# Shaping a minibinder against MazF

The target is MazF, the toxin of the bacterial MazE/MazF pair: MGLFVKGDIVVIPFPFSDLSSVKRRPALVIAPVSGDDLILCQITSKYHSDTSSIPLHPLDLISGSLKEMSYIRPDKLFTADVSMIQYTLGHVTDPIMQSVVNTIISIIRW

The starting design is a minibinder of 65 residues: GVDGAQAARDLAELLRQGMSADDALREIARRHGMTEKQFENFEFFHRNQRPILDPESAAALFEDD

Predicted complex (target, then binder):
């Protein structure tokens, strides 16, 4: 039980590709896990033509907003400590969350 | 320059081979010629943002967007 729930979009630090600095990016909360960790899913502004990415439009948010159209990458799951979260940006609709979960299940069940 | 995504892939391989996290982090920092700041960032994200599915997922954490 934590401050963050499935479907939240949180802002979390990510490194620059050359490790010189840190940038803030959104990530989707998939589930809390024991302790102070969350399972998160990468959100990117870069389109990927693979079949896993799920478009995230402004209408796909119950609350909050994104600066630009984004893409959820269900195959890019990671854990992070809750202390890394800087703030909650918004929350996705149930249909989007269901689509993300179904895609994750599809990846791991095969 | 340092390529964080490649450093993450290299780290994952050393860990798969059974090297301790401390030793692997130091070795990758040496191989890639990381500055103190770059190593601090690399270590921080390795310890606090752990990919779940595969080594390419680890590299994705360090990709530019």

One side of the MazF site is a strand carrying Pro13, Phe14 and Pro15, followed by a loop around Leu19. The binder's third helix lies against this stretch and also reaches target Met84. The binder's next loop runs along target Leu77 to Thr79, while its fourth helix and acidic tail extend toward target Lys76, Gln42 and Arg25.

All structures and outcomes here come from computation, and none from a laboratory measurement. Each variant is compared with the best design so far, called the reference, which is initially the starting design.

## The binder's ends and the edges of the site

What happens when V2R and D65H change both ends of the binder at once?

Result: Predicted affinity decreases. In the reference, binder Val2 rests against target Leu19, while binder Asp65 lies against target Arg25 and hydrogen bonds to Thr44 and Ser45. The variant cannot be placed reliably on MazF, so its contacts are unknown and neither replacement can be singled out. Both are dropped.

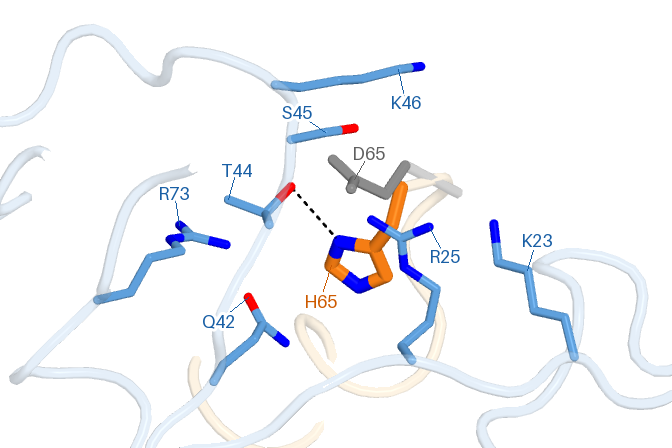
D65H is shown with the old side chain in gray, the new one in orange, and target residues, including Arg25, Thr44 and Ser45, in blue. Only one of the repeated predictions is pictured each time, with dashes for its possible hydrogen bonds; the text goes by what most predictions agree on, which may be fewer bonds.

How does the design respond to the larger side chains of F44W and L53F?

Result: Predicted affinity is essentially unchanged, and the reference stands. Binder Trp44 keeps the contact with target Met84 and adds Pro13. Binder Phe53 keeps target Asp75 and Leu77 and adds Ile107 and Ile108. There seems to be room for both rings, but touching more of the target brings no net gain here.

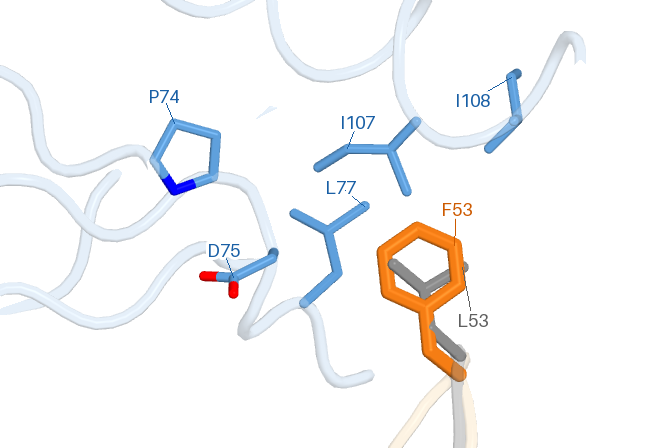
L53F appears with target Asp75, Leu77, Ile107 and Ile108.

## Around target Leu19 and the neighboring strand

What does a proline do just ahead of the binder's third helix, in M34P?

Result: The variant is a poorer predicted binder, so Met34 stays. That methionine is one of several binder side chains gathered around target Leu19, whereas proline makes no lasting contact with MazF. Its short ring probably cannot span the distance, and it may also constrain the binder's loop.

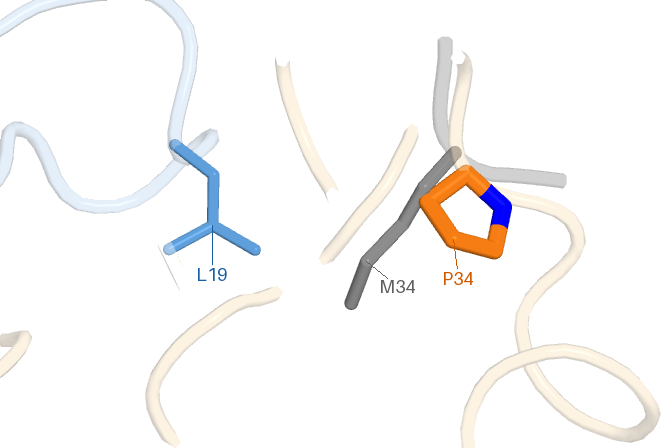
M34P is drawn beside target Leu19.

Within the third helix, what follows from combining K37Y and F44I?

Result: The pair lowers predicted affinity and is not kept. In the reference, binder Lys37 only grazes target Leu19 and Ser20, and binder Phe44 leans on target Met84. No dependable arrangement emerges for the variant, so contacts cannot tell us which replacement matters.

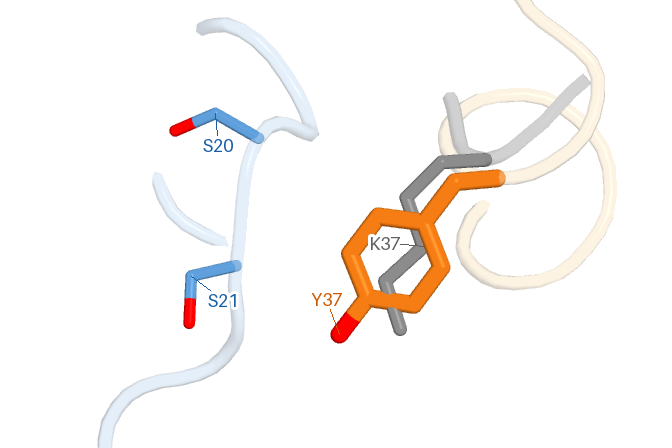
K37Y is shown near target Ser20 and Ser21.

What if F45L alone exchanges an aromatic ring for a smaller hydrophobic group?

Result: Predicted affinity decreases, and Phe45 is retained. This binder ring nestles among target Pro13, Phe14, Pro15, Val22 and Met84. With leucine, the binder's placement becomes uncertain. A reasonable inference is that the patch suits a broad, flat side chain, since aromatic faces often sit well against prolines and other rings.

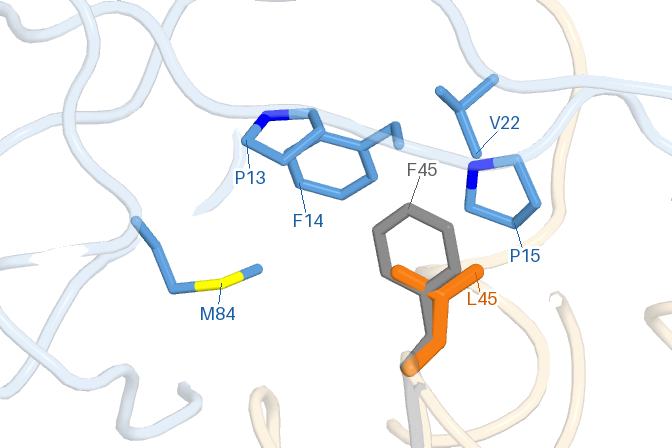
F45L appears among target Pro13, Phe14, Pro15, Val22 and Met84.

One helical turn earlier, how does N41T fare?

Result: Predicted affinity stays about level, leaving the reference as it is. Binder Asn41 hydrogen bonds to the backbone of target Leu19. Threonine gives up that bond and merely brushes target Pro15, Leu19 and Val22, which suggests that the bond contributes little overall.

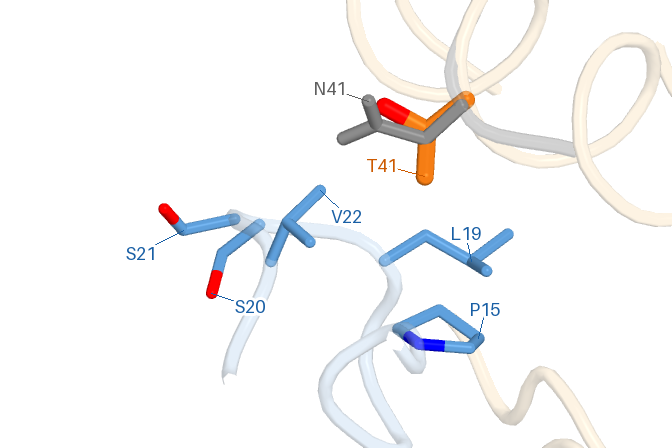
N41T is drawn with target Pro15, Leu19 and Val22.

And what about N41I at the same position?

Result: Predicted affinity increases, and this variant becomes the reference. In place of the asparagine's hydrogen bond, binder Ile41 fits against target Leu19, Ser21 and Val22. Elsewhere, binder Lys37 gains a hydrogen bond to the backbone of target Ser20, and binder Phe45 loses touch with target Met84. Threonine and isoleucine both branch close to the backbone, so the advantage plausibly comes from isoleucine's longer, wholly nonpolar side chain.

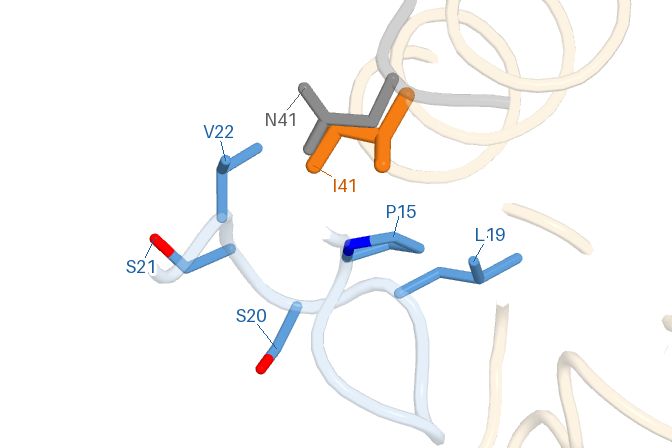
N41I is shown with target Leu19, Ser21 and Val22.

What comes of enlarging a ring with F45W while shortening a tail side chain with E63D?

Result: This is a far poorer predicted binder, and neither replacement is kept. Binder Trp45 still meets target Pro13, Phe14 and Pro15 but trades Val22 for Met84. Binder Ile41 also loses target Val22, while binder Gln49 picks up target Ala80. In the tail, Glu63's salt bridge to target Arg73 gives way to faint contacts with Arg25 and Arg73. The larger ring may disturb the seating of the helix, but the two effects cannot be separated.

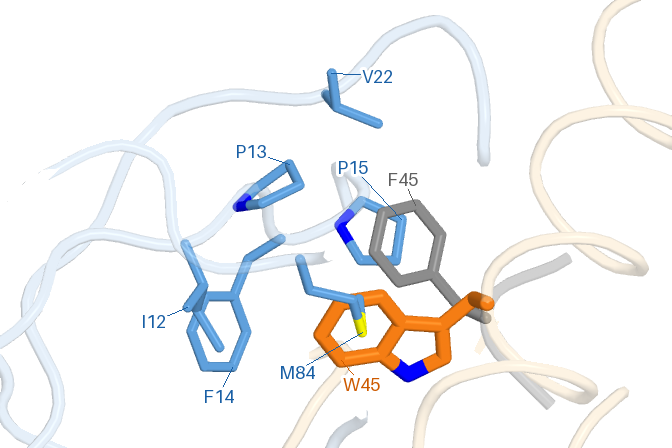
F45W appears with target Pro13, Phe14, Pro15, Val22 and Met84.

## Along target Lys76 to Thr79

In the binder's fourth helix, what is the effect of A60W?

Result: The variant is a better predicted binder, so Trp60 joins Ile41 in the reference. Binder Ala60 touches target Lys76 and makes a backbone hydrogen bond to target Gln42. Tryptophan instead spreads across target Gln42, Lys76, Leu77 and Phe78, probably covering surface that a methyl group leaves open. The gain comes even though binder Glu63 loses its salt bridge to target Arg73.

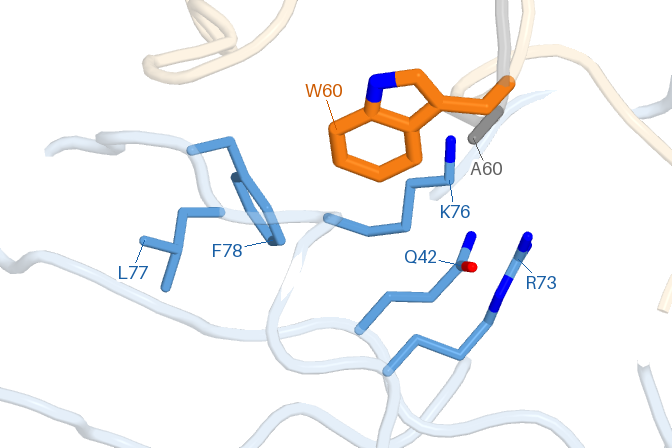
A60W is drawn with target Gln42, Lys76, Leu77 and Phe78.

How does a flexible chain compare with that ring, in W60M?

Result: Predicted affinity decreases, and the reference keeps Trp60. Methionine reaches target Lys76 and Phe78 but not Leu77. The backbone hydrogen bond to target Gln42 returns, and binder Asp65 gains one from its backbone to target Lys46. These bonds apparently do not make up for the ring's broad face.

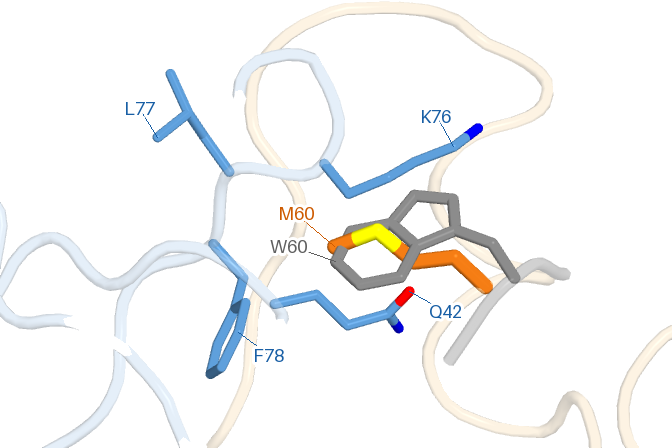
W60M is shown beside target Gln42, Lys76, Leu77 and Phe78.

What happens when R50M removes a charge from the loop after the binder's third helix?

Result: Predicted affinity decreases sharply, so Arg50 stays. This binder arginine forms a salt bridge with target Asp37 and pairs backbone to backbone with target Thr79. In the variant the binder shifts, and its Met50 lies against target Phe14 and Met84. Binder Gln49 loses its contacts with target Pro13, Phe78 and Met84, while binder Phe45, Asn48 and Ile52 find new partners. Arginine likely helps hold the loop in register.

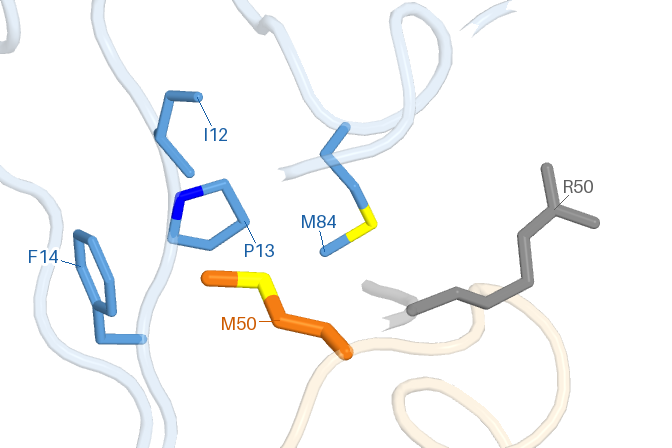
R50M is shown near target Phe14 and Met84, with the old binder overlaid on the new pose.

With target Lys76 close by, what does the negative charge of W60D do?

Result: It makes a poorer predicted binder and is set aside. Binder Asp60 forms a salt bridge with target Lys76 but gives up the tryptophan's contacts with Gln42, Leu77 and Phe78. The charge pair seems to be worth less than that wider coverage.

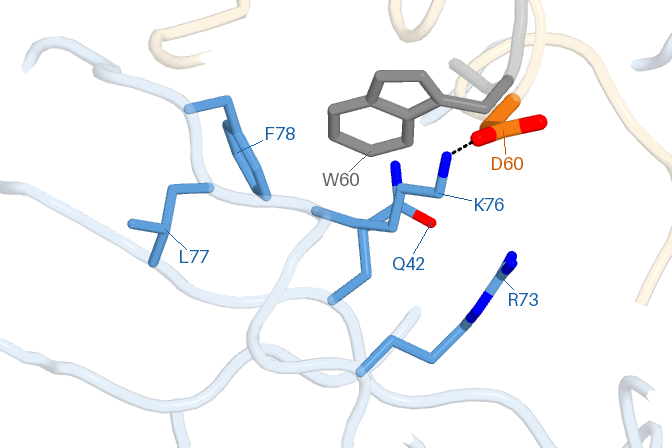
W60D appears with target Gln42, Lys76, Leu77 and Phe78.

How do Q49L in the binder's loop and F62Y in its fourth helix act together?

Result: Predicted affinity increases, and both enter the reference. Binder Leu49 gives up glutamine's hydrogen bond to the backbone of target Pro13, keeps Phe78 and Met84, and adds Phe14. Binder Tyr62 touches target Pro15 and Leu19 just as phenylalanine does, and binder Arg50 gains a hydrogen bond to target Thr79. Leucine plausibly suits its nonpolar surroundings, but the credit belongs to the pair, since neither is tested alone.

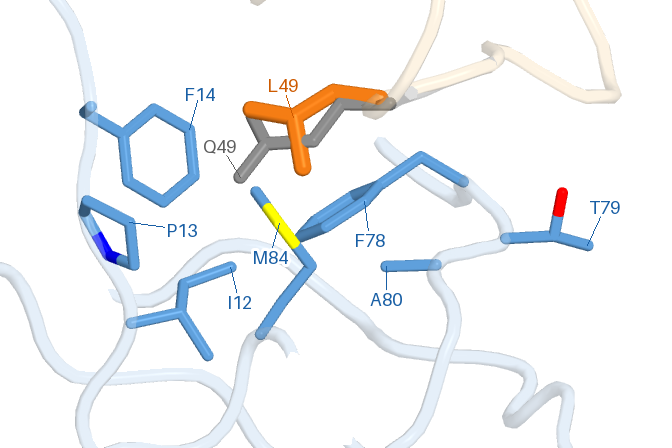
Q49L is drawn among target Pro13, Phe14, Phe78 and Met84.

On this background, what does the compact, branched side chain of W60V bring?

Result: Predicted affinity decreases, and Trp60 remains. Valine touches the same target residues as tryptophan now does: Gln42, Lys76 and Phe78. Binder Leu49, Pro51 and Leu61 gain contacts, while binder Arg50 loses its added hydrogen bond to target Thr79. These contacts do not clearly explain the decrease, though valine, like alanine, methionine and aspartate, offers less surface than tryptophan.

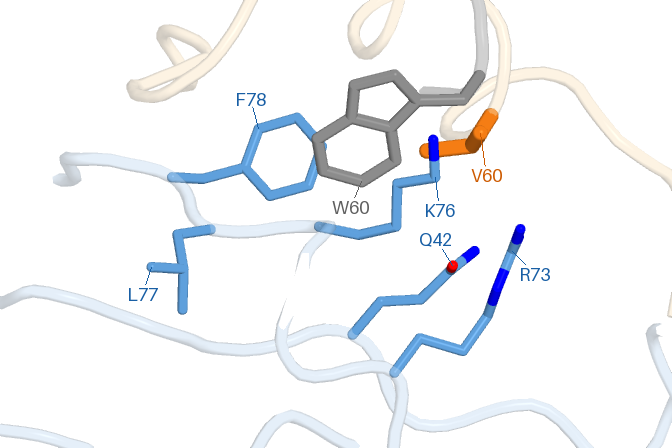
W60V is shown with target Gln42, Lys76 and Phe78.

## The binder's third helix and acidic tail

What follows when F42I in the helix is paired with E63P in the tail?

Result: A large decrease in predicted affinity rules the pair out. Binder Ile42 still meets target Leu19, and binder Pro63 rests against target Arg25 without glutamate's backbone hydrogen bond to it. Binder Asp65 loses its packing against target Arg25 and its hydrogen bond to Thr44. Binder Ile41 loses target Val22, although binder Trp60 gains a backbone bond to target Gln42. Proline may redirect the tail, but its share of the loss is unknown.

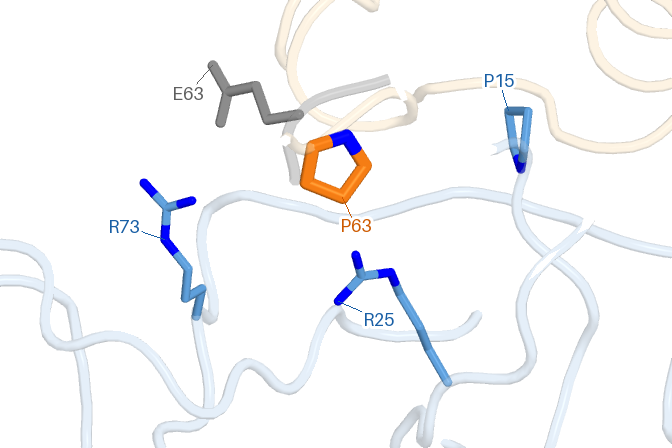
E63P appears with target Pro15, Arg25 and Arg73.

What if F42I is combined with F44A instead?

Result: The variant is a poorer predicted binder, and the reference holds. Binder position 42 again keeps target Leu19, but Ala44 has no stable contact to replace that of Phe44 with target Met84. Losing either ring could account for the decrease.

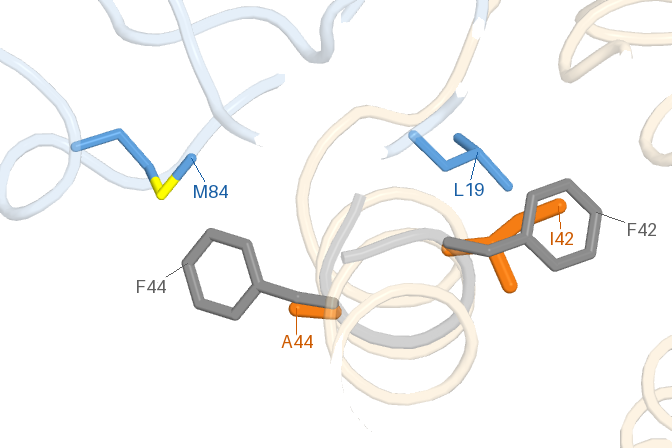
F42I and F44A are drawn with target Leu19 and Met84.

## The whole interface

The best design carries N41I, Q49L, A60W and F62Y, and it is a far better predicted binder than the start, with a confidently modelled interface.

Its sequence is: GVDGAQAARDLAELLRQGMSADDALREIARRHGMTEKQFEIFEFFHRNLRPILDPESAAWLYEDD

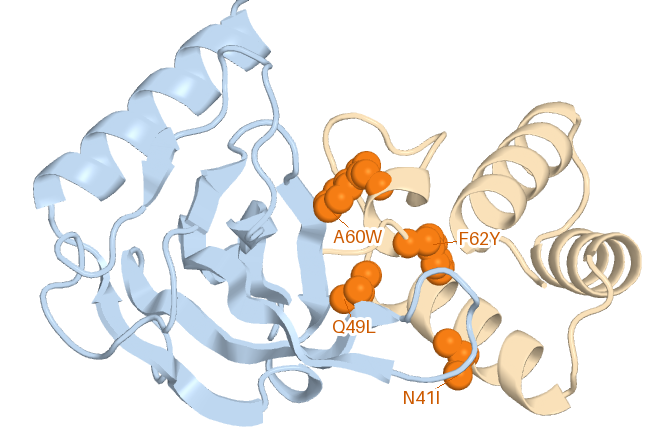
The final complex shows MazF in pale blue and the binder in pale orange, with side chains that differ from the start as orange spheres.

The predictions favor nonpolar cover for target Leu19 and Val22, including isoleucine at binder position 41 and methionine at 34. They favor phenylalanine at 45 against target Pro13 to Pro15, and a broad tryptophan at 60 over target Gln42, Lys76 and Phe78. Binder Leu49 and Tyr62 are favored as a pair.

Polar contacts appear to keep these surfaces aligned. Arginine is favored at binder position 50, facing target Asp37 and Thr79. The best model also retains backbone pairing between binder Ile52 and target Leu77, and an acidic tail against target Lys23 and Arg25.

The predictions argue against proline at binder position 34, leucine at 45, methionine at 50 and the smaller side chains tried at 60. More tentatively, because the evidence comes from paired replacements, they discourage enlarging binder Phe45, removing the rings at 42 and 44, or altering Glu63 and Asp65 in the tail.